Variants of a minibinder against Cafeteria roenbergensis lysozyme

The target is lysozyme from Cafeteria roenbergensis.

Target sequence: MKRFGVATALLAAAALPQAFATYGMDVSALVSADQYKCLKGKGIDFSIVRAWRSYGGFDSNARASVSNAWAGGMKNVDVYLFPCTSKSASDQVAGTVSGMKGVKYGQIWIDVETNPSSGCGWGSNLAQNCAYIGQLLDAVKSHGIKPGVYASPYMWGKIAGSSCTIGKNYPLWWADYNNVPGWPPYKAFGGWTKPAIHQFSDAGNACGVRYDKNYY

Starting binder sequence: MQFNPDADDPNLSPEDLQDLAQQVRHIKRRMREAGATDGEIEAFEMSVMRFFGLTPARRAMRMIQ

Here is the predicted structure of the unmutated complex.
């Protein structure tokens, strides 16, 4: 009983979580290929890089950081777009796609959170914000790129509204800084029954890089 | 300075306060890394208070000023 129970429990627990565990990072600063190689050696397998800044302009570091992430051995590299809500949704997506032309990347994630740039904040009308998020998602899809949504429950509720389900058919990049890699109790919001990525910490610091920690 | 808004909203749960505080702290860190001034960070904090309908805590309000 003792030998069977201990061995079975240890093998089952170690094999299952490890087989599905993938750790990643997201960044908004320039990261070199050597830095990505160092991070890969520490178990980081994917990166999400800012391609569109909150003031409504292309991130001049995005092309290099994405190319460097592949060169450093990342298995997946996505980008994110932080929209300036006073600007056209379709123009910002087109600018992101144009700025990344010739560089390999996966999804574009739409960053739904309070905007620190003057003149670029969300309005108070939930329905208008929900529709604007829809316009961003539709624009990404129209370029043949898979969209996704970055949000926390509180930001989504205050910006898009608890009844906004415009993103439900696209993957959720869930912000919840509980320092637990994995799927701790998830309280559903926005029509997402489960997240695709958990951003679980903003305290990543290794290889000369500050980054947010992610899991899927 | 610690972001700690006055929680007069009866619908604002401890989880909501934590979510907001985490996101605001994270954005402020990115702003500082990009060279934002103390004045720009303060302006962002005030814009958050206005957007979310929050009143800064008395202690936090004094530190903002």

However plausible, the structures and binding effects described here are computed predictions, not measurements.

1. The first trial makes the mutation Q23N in binder helix 1, where the glutamine rests against target S152 and M155. For Q23N, the predicted binding verdict is strongly favorable. The asparagine keeps only the M155 contact, while binder Q22 gains a hydrogen bond to the target A175 backbone and binder H26 loses its bond to target Y177. A shorter side chain may let the helix settle more comfortably. This variant becomes the parent sequence, on which further mutations are made.

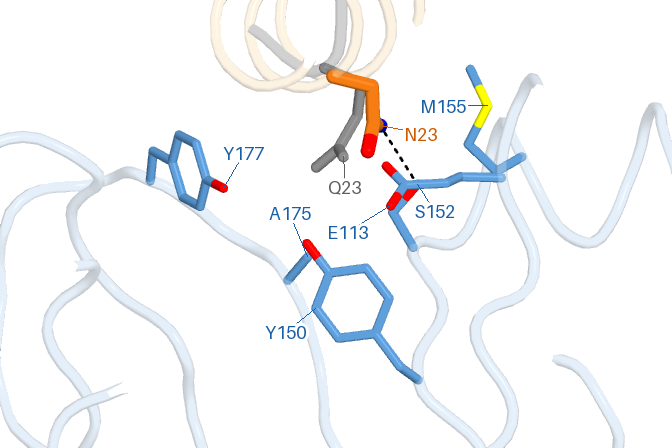
Q23N near target S152 and M155, with the old side chain gray, the new one orange and target residues blue. The close-ups each come from a single predicted structure, whose polar contacts are dashed; the text follows the consensus of the predictions, so the two can differ.

2. R29K/V48S/F52T alters both contacting helices. Binder R29 pairs with target D212 near the like-charged R210, V48 touches target T114, and F52 lies against target T114, Y154, M155 and K158. The thing to know about this combination is that it is predicted to weaken the interaction greatly. No reliable bound structure emerges. Lost hydrophobic bulk in helix 2 is a plausible cause, but no mutation is isolated.

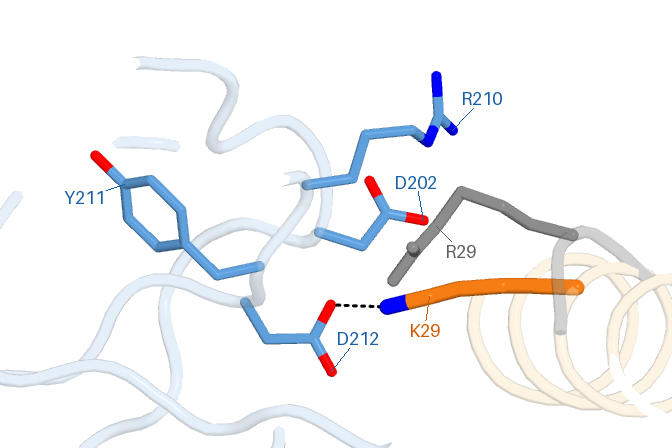
R29K beside target R210 and D212.

3. I27E/F51Y/F52K replaces I27, which contacts target E113, T114 and P116; F51, which contacts target W122 and I159; and F52, in its patch around target M155. This binder is expected to bind far more loosely than the parent sequence. Its placement is uncertain, but repulsion could contribute, since the glutamate would lie near target E113 and the lysine near target K158.

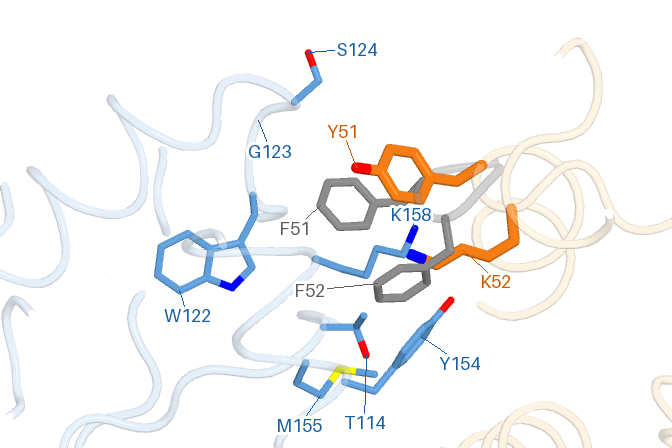
F51Y and F52K, laid onto the parent's pose, near target W122, Y154, M155 and K158.

4. F44Y adds a hydroxyl to a helix 2 ring that sits against target T114 and P116. The variant is predicted to be affinity-enhancing. The tyrosine retains those contacts, reaches target N115 and hydrogen-bonds to T114, while binder I27 shifts from target T114 to F82. A ring with a polar tip seems to suit this partly polar loop, and F44Y is carried forward.

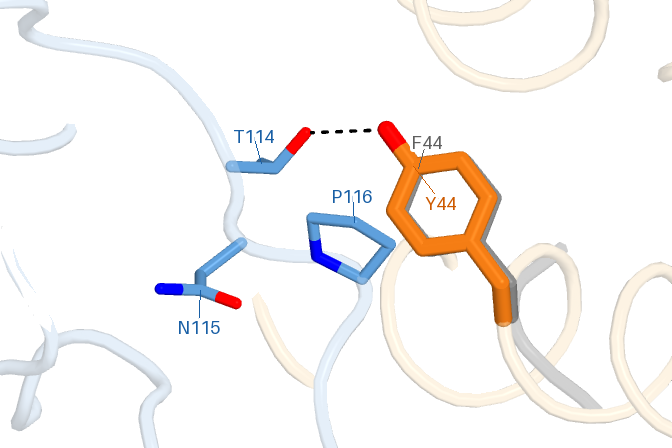
F44Y against target T114, N115 and P116.

5. Y44I exchanges that tyrosine, with its hydrogen bond and loop contacts, for a branched aliphatic residue. The computed result is a large regression from the parent sequence. No dependable complex is available to inspect, but isoleucine may fit poorly where a flat ring lay.

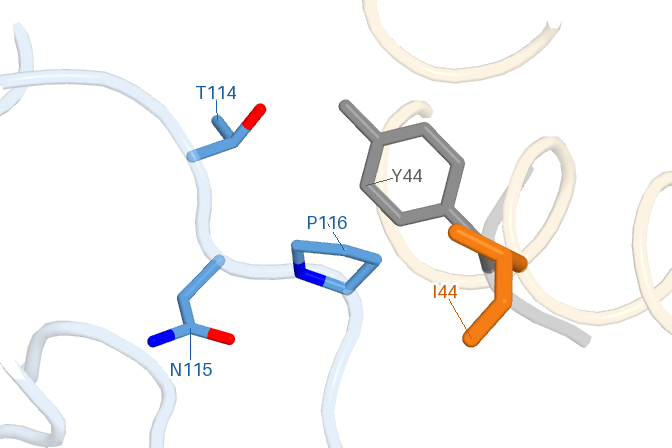
Y44I beside target T114, N115 and P116.

6. R30L replaces a helix 1 arginine that forms salt bridges with target D26 and D212, hydrogen-bonds to S28, Y80 and the D26 backbone, and touches V27. Here the predicted binding verdict is unfavorable. Leucine only grazes target S28, and probably leaves this acidic, polar site without a suitable partner.

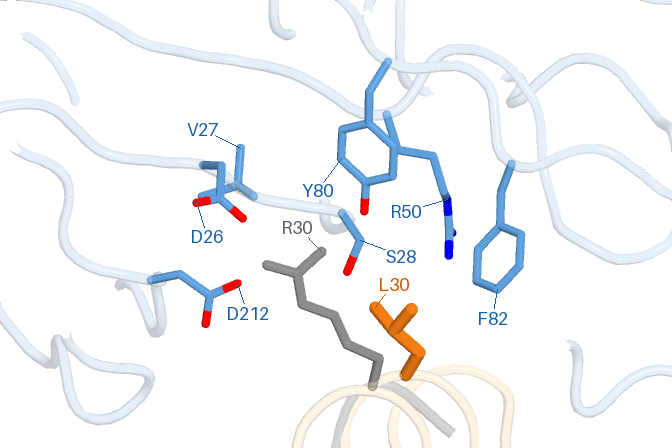
R30L among target D26, S28, Y80 and D212.

7. A34D puts a carboxylate on helix 1 where alanine just brushes target R53. The mutation is predicted to strengthen the interaction. The aspartate lies against R53 and forms salt bridges with target R50 and R53, although binder Q22 loses its bond to the target A175 backbone. Complementary charge is the likely benefit, and A34D joins the parent sequence.

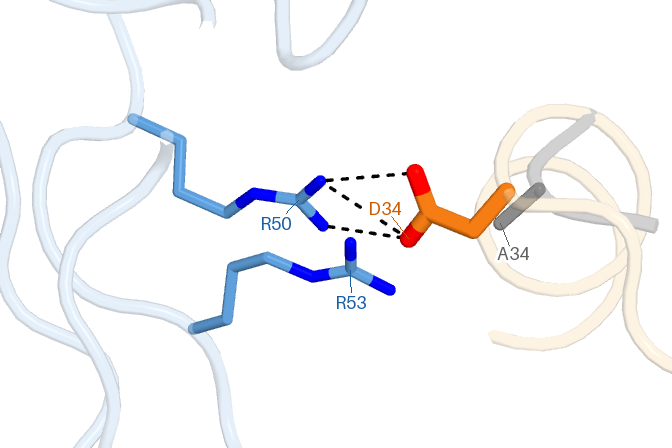
A34D beside target R50 and R53.

8. D19S/N23Y/R30N changes three helix 1 residues. D19 hydrogen-bonds to target S152 and the Y154 backbone, N23 touches target M155, and R30 bridges target D26 and D212. This binder is modelled as binding much more loosely. S19 has no lasting contact, Y23 meets target S152, M155 and Y177, and N30 hydrogen-bonds to target R210 instead. Lost polar anchors and added bulk at position 23 may both contribute.

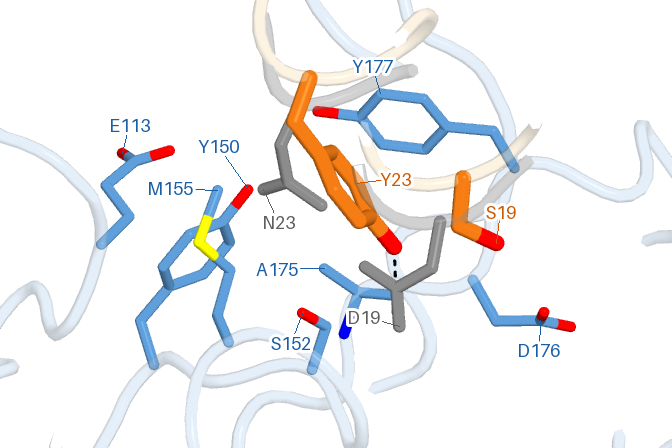
N23Y and D19S near target S152, M155 and Y177.

9. R50M changes the binder's own R50, a helix 2 residue with no persistent target contact. The variant is predicted to be affinity-preserving. Methionine also stays clear of the target, which probably explains the indifference, although binder F51 picks up a contact with target K158. The mutation is not retained.

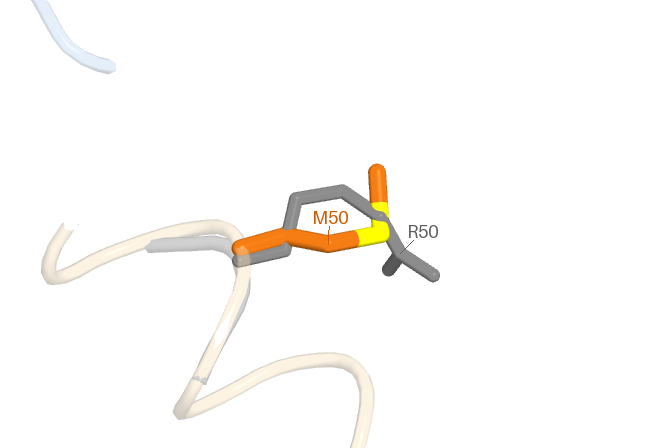
R50M on the binder, with no target residue close enough to draw.

10. Q22D/Y44F alters Q22, which touches target Y177 and hydrogen-bonds to its backbone, and Y44, which hydrogen-bonds to target T114. The computed result is essentially no change from the parent sequence. These bonds disappear, but the packing remains, and binder H26 gains hydrogen bonds to target E113 and Y177, perhaps in compensation. Neither mutation is adopted here.

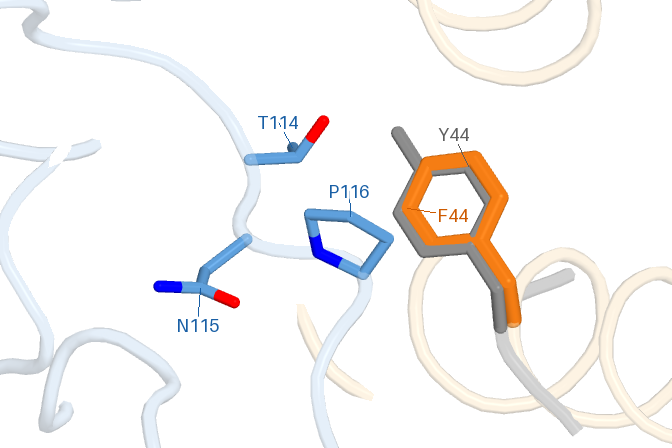
Y44F against target T114, N115 and P116.

11. N23F places an aromatic ring where asparagine touches only target M155. For N23F, the predicted verdict on binding is unfavorable. Phenylalanine reaches target E113, Y150, S152, M155 and A175, so wider contact need not mean a better fit. The ring may crowd the site or shield the E113 carboxylate from water.

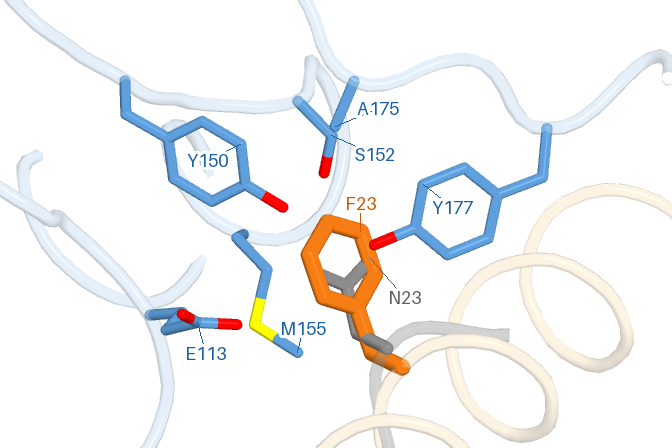
N23F among target E113, Y150, S152, M155 and A175.

12. R30Q substitutes a neutral amide for the arginine that bridges target D26 and D212. The mutation is expected to leave the interaction about as it was. Glutamine gives up the salt bridges but keeps the hydrogen bond to target Y80, and binder R29 gains one to the target D202 backbone. Set beside R30L, this suggests that polar reach matters more here than charge. The parent sequence keeps R30.

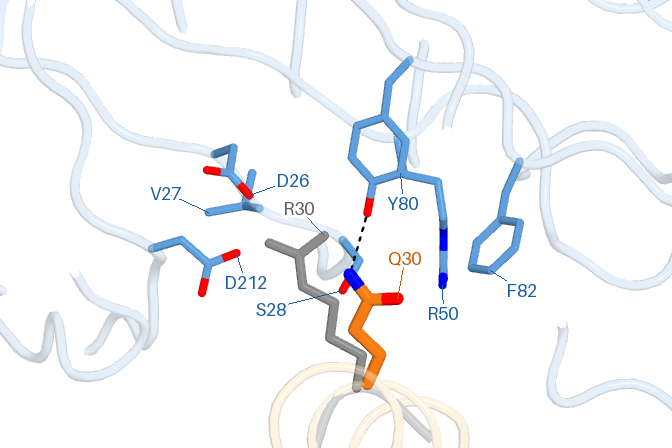
R30Q among target D26, Y80 and D212.

13. Y44S keeps a hydroxyl but removes the ring that covers target T114, N115 and P116. This binder is predicted to hold the target more loosely. Serine touches only P116, hydrogen-bonding to its backbone, and binder D9 gains a salt bridge with target K158. These apparently cannot replace the ring, though the backbone bond may explain why serine costs less than isoleucine.

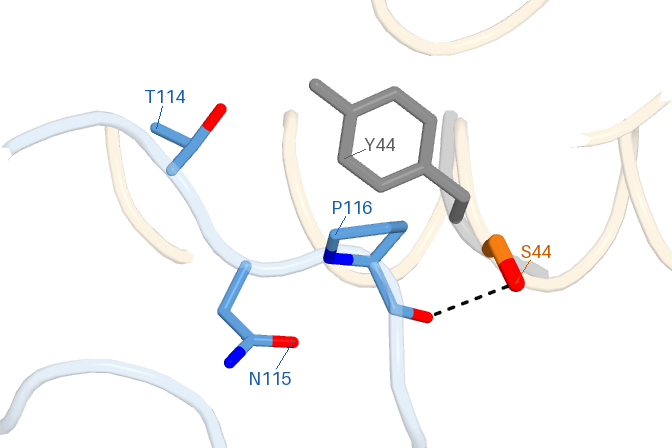
Y44S beside target T114, N115 and P116.

14. H26N/P56T changes H26 in helix 1, which touches target Y177 and hydrogen-bonds to D212, and P56 in helix 3, which has no regular target contact. The variant is computed to be affinity-enhancing. N26 hydrogen-bonds to both Y177 and D212, whereas T56 merely skims target Y154. Binder L20 and F51 also gain contacts with target M155 and K158, respectively. The contacts hint at N26, but the effects are not separated, and both mutations are carried forward.

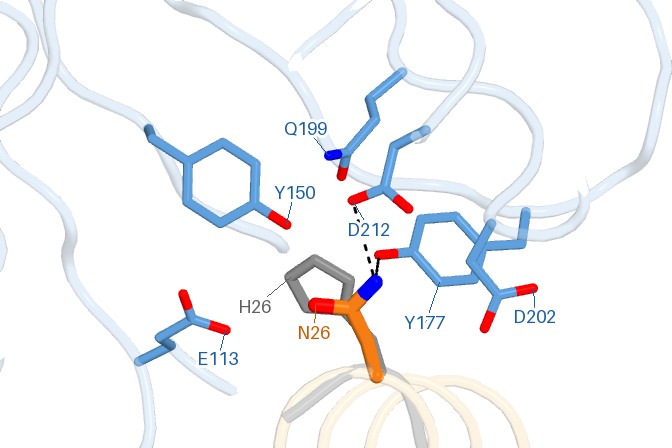
H26N near target Y177, D202 and D212.

15. P5S/Y44F changes a loop proline with no stable target contact and removes the hydroxyl that bonds to target T114. Predicted binding shows no real change from the parent sequence. S5 remains unengaged, F44 touches only target P116, and binder I27 moves from target F82 back to T114. As in trial 10, the hydroxyl seems dispensable in this setting, despite its benefit in trial 4. The parent sequence stands.

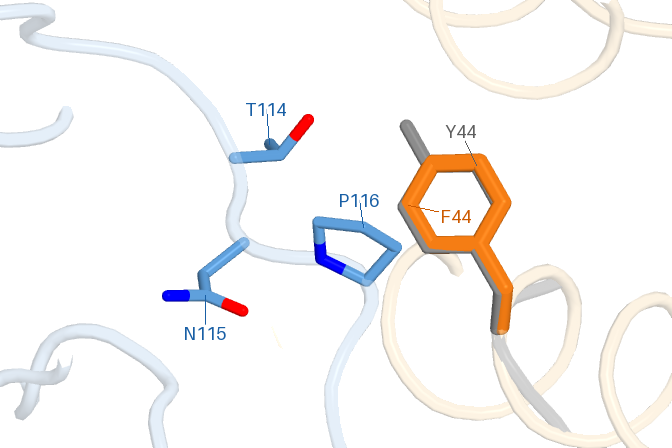
Y44F near target T114, N115 and P116.

16. D9E/D16R/R30E lengthens loop residue D9, which scarcely reaches target Y154, and reverses two helix 1 charges: D16, against target Y154, and R30, paired with target D26 and D212. The predicted binding verdict is strongly unfavorable. The binder cannot be placed with confidence. Glutamate facing the target's aspartates is a likely liability, though the other mutations may share the blame.

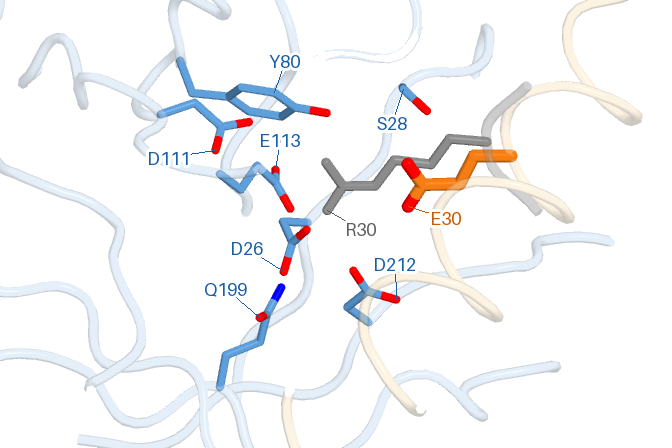
R30E, laid onto the parent's pose, near target D26, Y80 and D212.

17. L12I/Q22D/N23V alters loop residue L12, against target Y154; Q22, bonded to the target Y177 backbone; and N23, which now hydrogen-bonds to target E113 and T114 besides touching M155. Together they are predicted to strengthen the interaction. I12, D22 and V23 rest on target Y154, Y177 and M155, respectively, but those hydrogen bonds vanish, as does the one from binder Y44 to target T114. Binder N26 and I27 gain contacts with target D202 and T114. The contacts do not readily explain the gain. All three mutations enter the parent sequence.

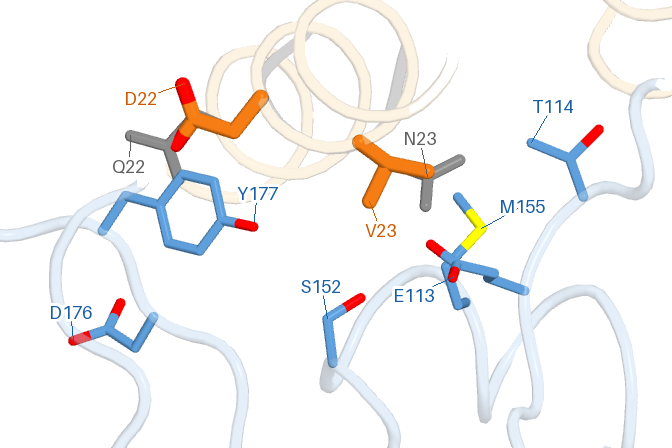
N23V and Q22D near target E113, T114, M155 and Y177.

18. V23S swaps the valine against target M155 for a small polar residue. This binder is expected to bind about as tightly as the parent sequence. Serine keeps the M155 contact and hydrogen-bonds to target E113, while binder Y44 regains its bond to target T114. Size thus appears more important than polarity at position 23. Valine is retained.

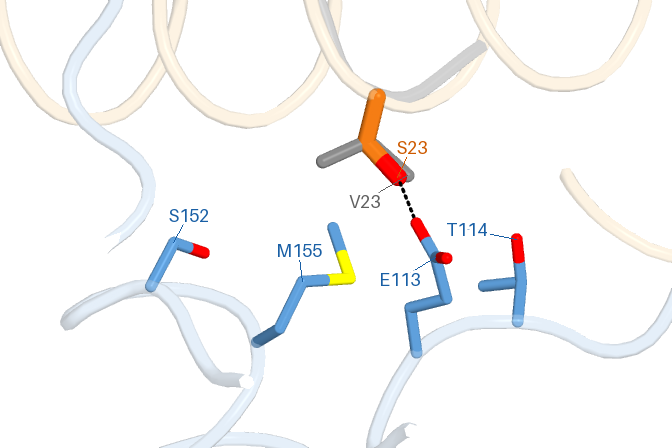
V23S near target E113, T114, S152 and M155.

The best design overall is that of trial 17. It differs from the start by L12I/Q22D/Q23V/H26N/A34D/F44Y/P56T and is predicted to bind far better, with a confidently modelled interface.

Final binder sequence: MQFNPDADDPNISPEDLQDLADVVRNIKRRMREDGATDGEIEAYEMSVMRFFGLTTARRAMRMIQ

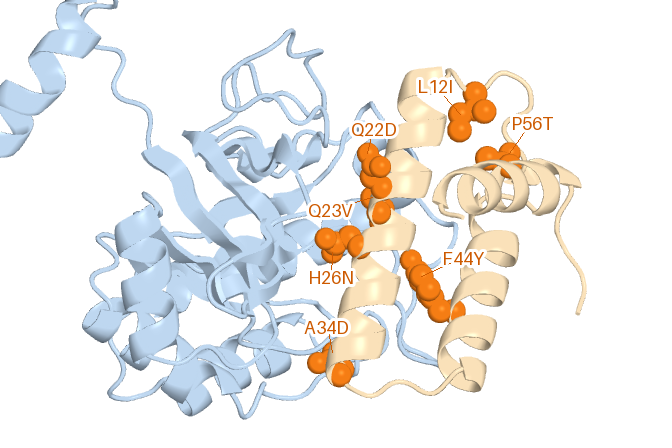
The final complex, with the target pale blue, the binder pale orange and side chains that differ from the start as orange spheres.

Against this target, the predictions favor a largely polar helix 1 matched to local charge. Binder D19 hydrogen-bonds to target S152 and Y154, and binder N26 to target Y177 and D212, although neither position is tested alone. Aspartate at binder position 34 complements target R50 and R53. Position 30 is best served by a long hydrogen-bond donor, arginine or glutamine, that reaches target Y80. Position 23 calls for a compact residue against target M155, such as asparagine, valine or serine.

On helix 2, the predictions favor an aromatic ring at position 44 over target P116, with tyrosine matching or bettering phenylalanine. Binder F51 and F52 cover the patch around target W122, M155 and K158, and with binder I27 they appear worth preserving, though they are changed only in combinations. The choices to avoid are bulk at position 23, leucine at 30, and isoleucine or serine at 44, and probably also acids at 27 or 30 and polar or charged replacements for F52.